Side-chain substitutions in a nanobody against a transporter IIA subunit

A surface that mixes carboxylates with exposed methionines and isoleucines poses a double problem: a binder must cover the nonpolar groups while compensating any charges that it removes from water. The largely helical site considered here, on the PTS lactose/cellobiose transporter subunit IIA from Holdemania, was such a surface. Every structure and binding outcome below was predicted by computation, and none was measured.

Target sequence: MTAEQLEEICFQIITYAGEARSCFIEALRHAKDADKTKARALLAEGNQHLIEAEKVHMQLIQREANDEPVEIKMILMHAEDLMMSADTIHILIEELIPLL

Starting nanobody: EVQLLESGGGLVQPGGSLRLSCAASGFISSDYILSWVRQAPGKGPEWVSGINVYRGAIYYADSVKGRFTISRDNSKNTLYLQMNSLRAEDTAVYYCARLHRRPSEREGNYRGQGTLVTVSS

Modelled complex:
């Protein structure tokens, strides 16, 4: 895998994770306004964005498992941090909405 | 302590089927992809399939797409691999693996002892 290919994977992860995070935060805002139908739709949309981020990221996990790991660079760590952050926000908002 | 215990391997004819099981004990979080990894004699490891236990997303290597199905029984904390249309090149030791979603956290990776699958006439 070239450095350019890795960078492209990282930017895709960053994009999908950012879109997912926005969906989850917006879902909470709609739940606060008692619009649970819209909140649920946004949670589903955000979850789909995280699935896309994970699908792209699986290329790196698969290489790791095949003993062909990529070089760990700052952009990769950043992309994974954003994906994990969105994951945590999703879990938290899922727990918060029923309490509203 | 995490333990992964594989079973279900054996000898099967080409075109046949086998179902592998992996009993998992210990905590499994959203930080991991539960996977099957195989190693054929004299070859390096090959990731086969994985599942994100929190999101339910399922992934396959191209070499097994359409023939293998990964699944999980949440109530028994058990991972399965249904292998259909088996070929000689599927002969390998199959390992159940816990793979960290973050490559920099490789120390959290763990695999069991494996179960042998032999596909032969």

Residues were numbered sequentially along each chain, without an antibody scheme. In the starting model, the binder's CDR2 lay against target E54 and D87, its CDR3 reached target E64 and E80, and its framework met target A65 to D67.

Mutant 1. The binder received I33->V in CDR1 and Y54->R in CDR2. I33 had touched target M58, and Y54 target I91. With both made, binding was predicted to be comparable to that of the start. V33 still met M58, while R54 kept I91 and added a salt bridge to target D87 and a hydrogen bond to target H90. The cost of desolvating these groups may have cancelled their benefit. Neither substitution was kept.

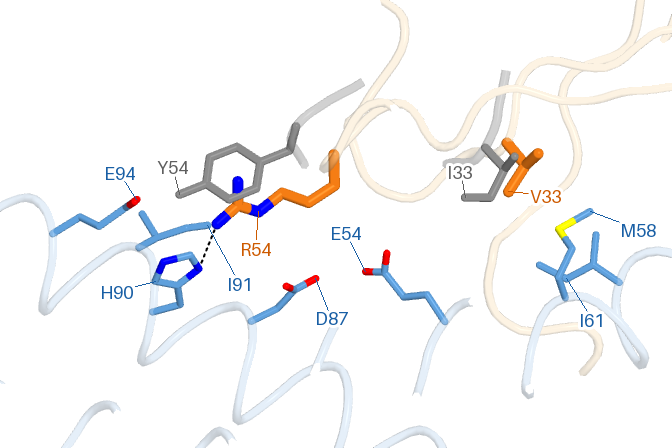
Binder Y54->R and I33->V near target M58, D87, H90 and I91, with old side chains gray, new ones orange and target residues blue. Only one of the repeated predictions is pictured each time, with dashes for its possible hydrogen bonds; some don't hold up in repeat predictions, and the text doesn't count them.

Mutant 2. R101->L replaced a CDR3 arginine that had formed salt bridges with target E54 and D87, touched I61 and M84, and made a backbone hydrogen bond to H57. The mutant was expected to bind much as before and was set aside. Leucine lost the salt bridges but kept the backbone bond and lay against E54 and M84, suggesting that charge was dispensable here.

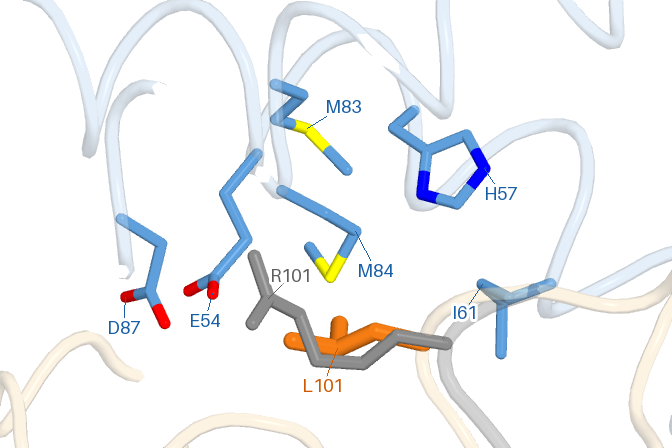
Binder R101->L beside target E54, H57, M84 and D87.

Mutant 3. I33->M and R102->H were built into the starting binder, where I33 met target M58 and R102, in CDR3, touched target E80 and paired with D81. The result was modelled as neither stronger nor weaker and was not retained. M33 kept the M58 contact, and H102 lay against target E80 and M84. This packing, or a new hydrogen bond from binder S104 to E80, may have offset the lost salt bridge.

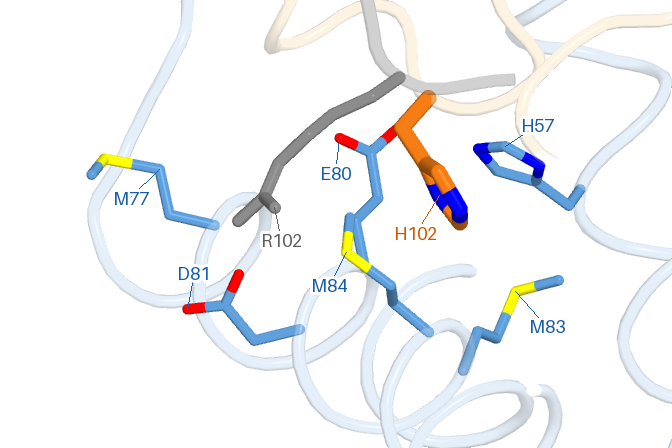
Binder R102->H beside target E80, D81 and M84.

Mutant 4. The sole change was I33->L, at the binder's contact with target M58. The computed verdict was neutral for binding, so isoleucine stayed. Leucine also reached M58, and in this background one aliphatic side chain apparently served as well as another.

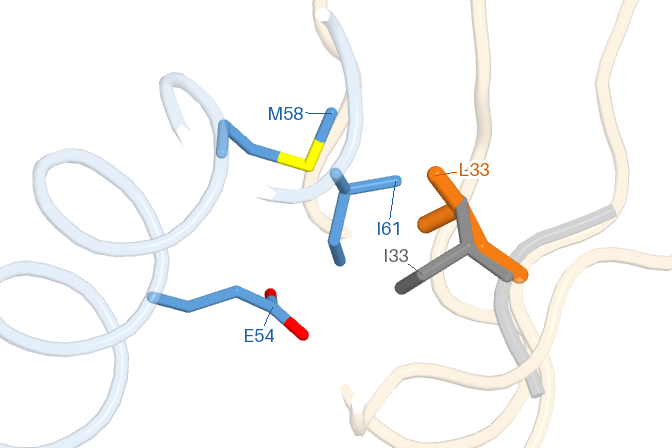
Binder I33->L beside target E54, M58 and I61.

Mutant 5. I33->V was paired with L99->F in CDR3, replacing residues that had touched target M58 and I61, respectively. Predicted binding held steady, and the pair was dropped. V33 met both M58 and I61, while the phenyl ring spread over target I61, E64 and A65. Binder R101, however, lost its hold on target E54 and I61, so the mutant may simply have traded contacts.

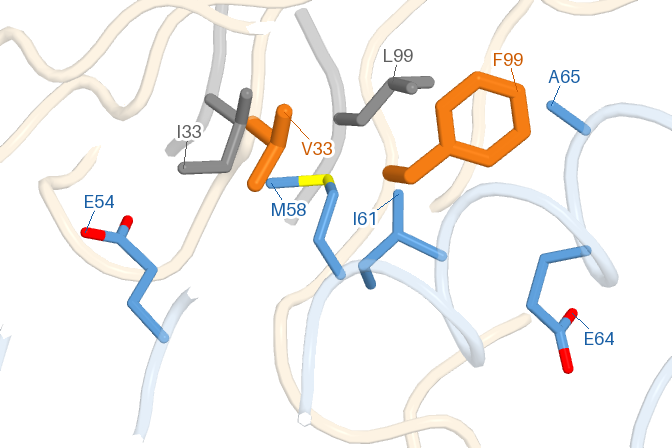
Binder L99->F and I33->V near target M58, I61, E64 and A65.

Mutant 6. A57->T altered a CDR2 alanine that had rested against target I51. With threonine present, the binder's hold was predicted to tighten. T57 formed a hydrogen bond to target E54, and binder R55 gained a salt bridge to the same carboxylate as binder N52 and R101 released it. The hydroxyl probably allowed a better arrangement of partners around this charge. This mutant became the best design so far.

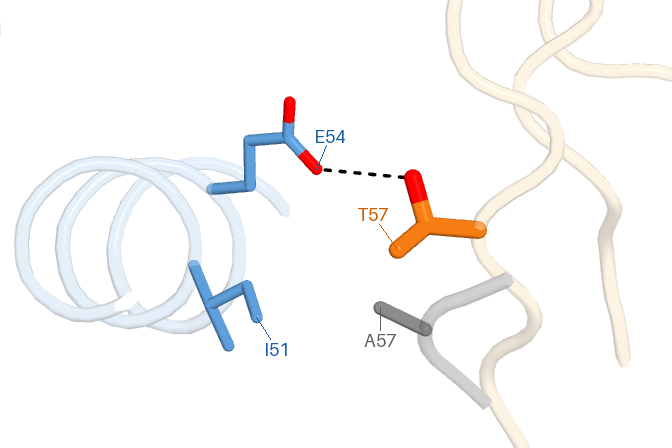
Binder A57->T beside target I51 and E54.

Mutant 7. L99->M and P103->D were made in CDR3 of the T57 design, where L99 touched target I61 and A65, and P103 touched target I61, E64 and V70. Binding was computed to be comparable, and neither was adopted. M99 added a contact with E64, while D103 met target L60 and made a backbone hydrogen bond to target E80. Its carboxylate also sat near E64, where repulsion may have offset any gain.

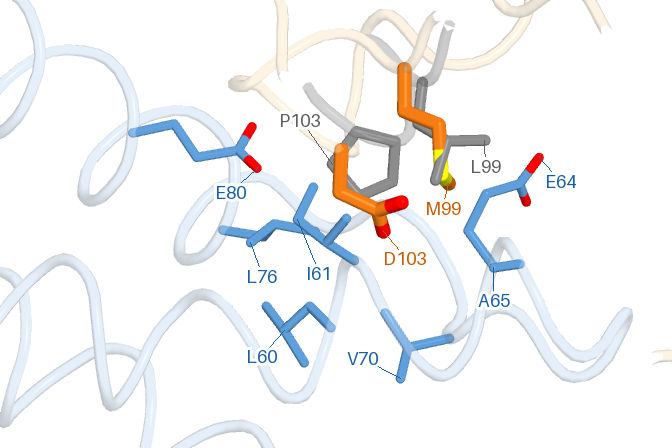
Binder P103->D and L99->M near target L60, I61, E64 and E80.

Mutant 8. P103->Y alone replaced the same proline beside target I61, E64 and V70. The binder was expected to bind about as avidly as before, so proline stayed. Tyrosine extended to target L60, P69, I72 and L76, and hydrogen bonds formed with the V70 backbone and E80. Binder R55, R102 and S104 lost contacts, however, which may explain why broader coverage brought no advantage.

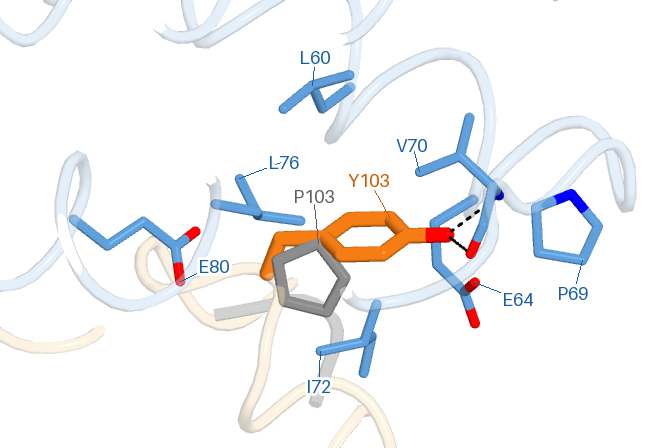
Binder P103->Y among target L60, E64, P69, V70, I72 and L76.

Mutant 9. R55->K was built into CDR2 of the best design so far. The arginine had hydrogen-bonded to target N47 and H90, touched L50, and formed salt bridges with E54 and D87. The mutant was predicted to be neither stronger nor weaker and was not kept. Lysine preserved only the salt bridges, implying that positive charge mattered more than the other contacts.

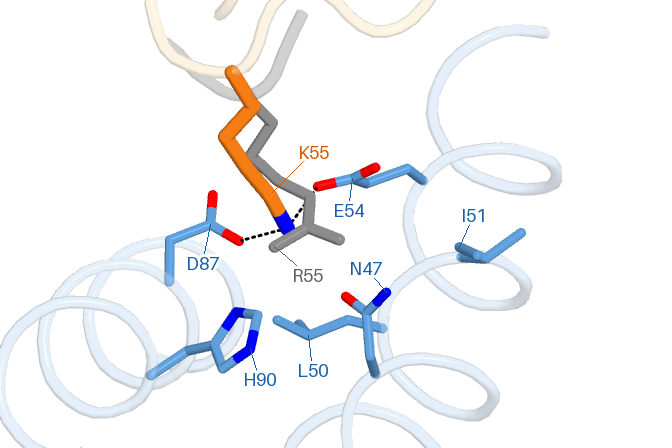
Binder R55->K near target N47, E54, D87 and H90.

Mutant 10. The change was R55->M, at the same binder position between target E54 and D87. The computed verdict was destabilizing for binding, and arginine stayed. Methionine lay against target L50 and I51 but could form no salt bridge. Given the result with lysine, the likely cause was removal of a cation from between the acids.

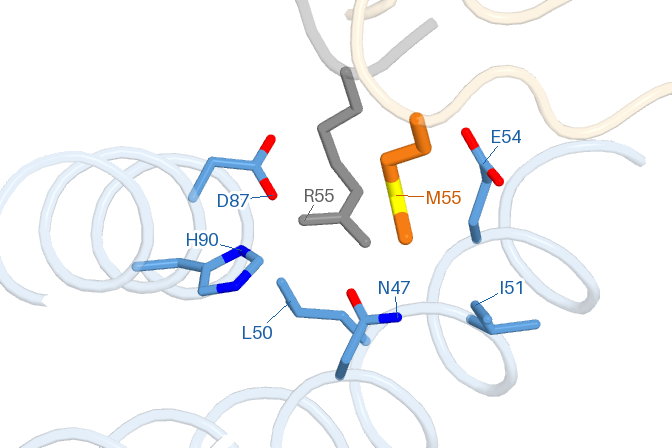
Binder R55->M near target L50, I51, E54 and D87.

Mutant 11. N52->I replaced a CDR2 asparagine that only grazed target E54 in the T57 design. Predicted binding improved. Isoleucine settled against E54, plausibly supplying useful packing where the amide had lost its hydrogen bond to the target. The design carrying T57 and I52 became the best so far.

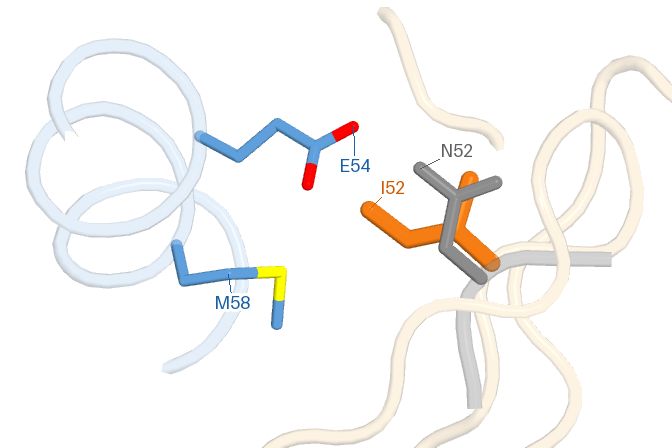
Binder N52->I beside target E54 and M58.

Mutant 12. I33->L was made in this new background, where binder I33 touched both target M58 and I61. With leucine present, the hold was predicted to loosen, and the change was rejected. L33 reached only M58, and binder Y54 lost contact with target D87 and T88. The same substitution had been neutral in mutant 4, so side-chain shape perhaps mattered more once there was an I61 contact to lose.

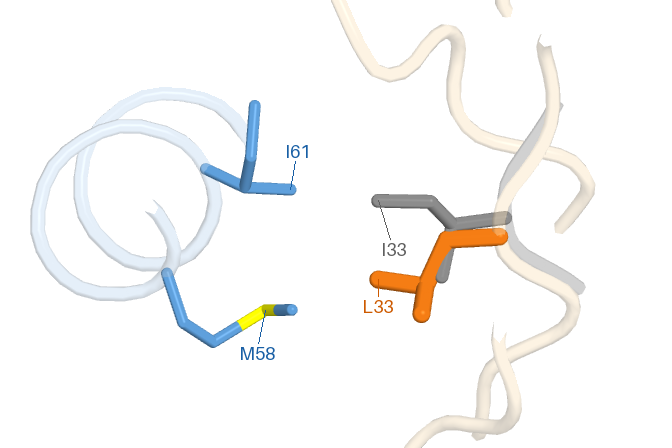
Binder I33->L beside target M58 and I61.

Mutant 13. R102->I replaced the binder arginine that now paired with target E80 and D81 and touched M84. Binding was predicted to be poorer, so R102 stayed. Isoleucine kept contact with E80 and M84 but lost the salt bridges. Because histidine had been tolerated in mutant 3, albeit in another background, this acidic patch may have needed a polar partner more than arginine specifically.

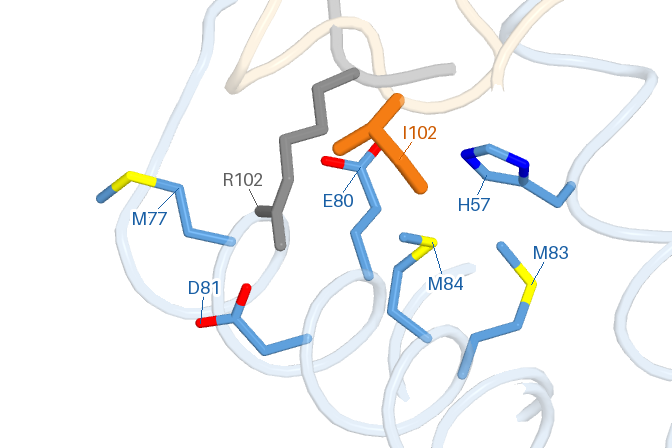
Binder R102->I beside target E80, D81 and M84.

Mutant 14. S104->T added a methyl group to a CDR3 serine that had touched target I72. The mutant was expected to bind less avidly and was discarded. Threonine kept I72 and reached target M77, while binder Y54 lost contact with target T88 and binder R55 packed less against target E54. The local contacts did not explain the decline, although branching may have strained the loop.

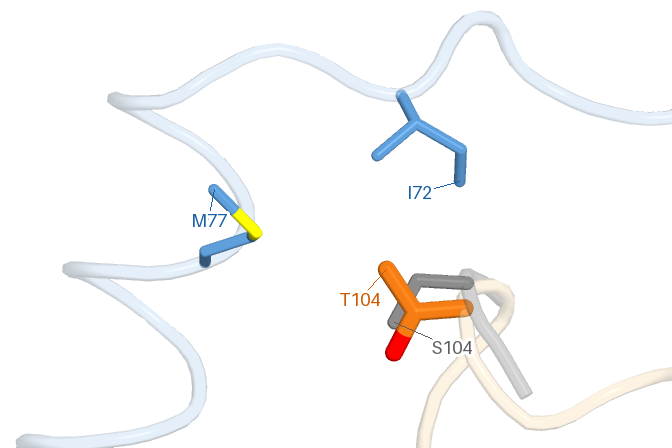
Binder S104->T beside target I72 and M77.

Mutant 15. Y54->I and Y59->L were built together into CDR2. Y54 had touched target D87 and I91 and hydrogen-bonded to T88, while Y59 had hydrogen-bonded to target E54 and lain against K55 and M58. The mutant was modelled as the stronger binder and became the best design so far. I54 touched only D87, and L59 kept K55 and M58. Smaller aliphatic groups may have fitted more easily, but the contacts offered no clear explanation, and neither substitution could be credited alone.

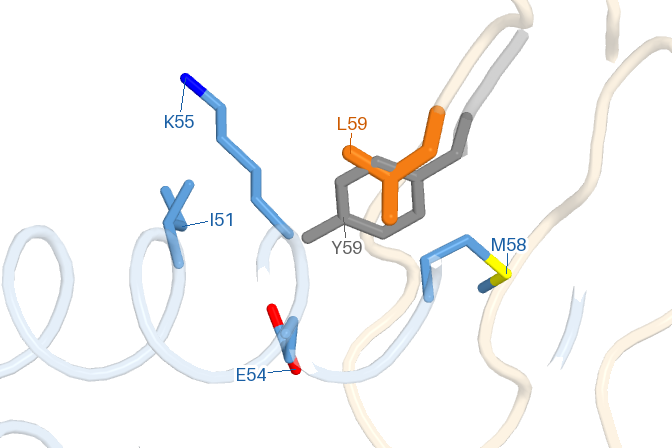
Binder Y59->L beside target E54, K55 and M58.

Mutant 16. R55->Q was made in that design, whose arginine still bridged target E54 and D87 and contacted N47, L50 and H90. The change was computed to destabilize binding and was rejected. Glutamine touched L50 and hydrogen-bonded to H90 and the D87 backbone. Neutral hydrogen bonds apparently could not replace the charge, consistent with the lysine and methionine results.

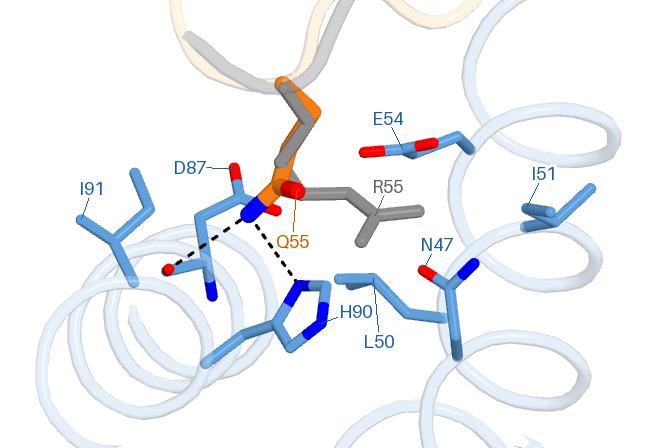
Binder R55->Q near target L50, E54, D87 and H90.

The best design overall was mutant 15, which carried N52->I, Y54->I, A57->T and Y59->L. It was predicted to bind far better than the start, with a confidently modelled interface.

Final nanobody: EVQLLESGGGLVQPGGSLRLSCAASGFISSDYILSWVRQAPGKGPEWVSGIIVIRGTILYADSVKGRFTISRDNSKNTLYLQMNSLRAEDTAVYYCARLHRRPSEREGNYRGQGTLVTVSS

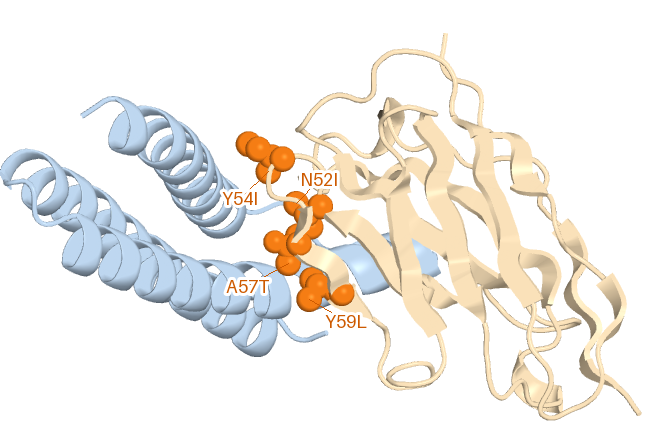
The final complex, with the target pale blue, the binder pale orange and side chains that differ from the start as orange spheres.

Against this target, the predictions favored a cation at binder position 55 between target E54 and D87, a small hydrogen-bonding side chain at 57, and aliphatic groups at 52 and, as a pair, at 54 and 59. They also favored binder I33 over target M58 and I61, a polar residue such as arginine at 102 beside target E80 and D81, and serine at 104. Binder P45 and W47 supplied framework contacts but were never varied, while extra bulk at 99 or 103 brought no predicted gain. The changes to avoid, according to the models, were an uncharged residue at 55, isoleucine at 102, threonine at 104 and, once T57 and I52 were present, leucine at 33.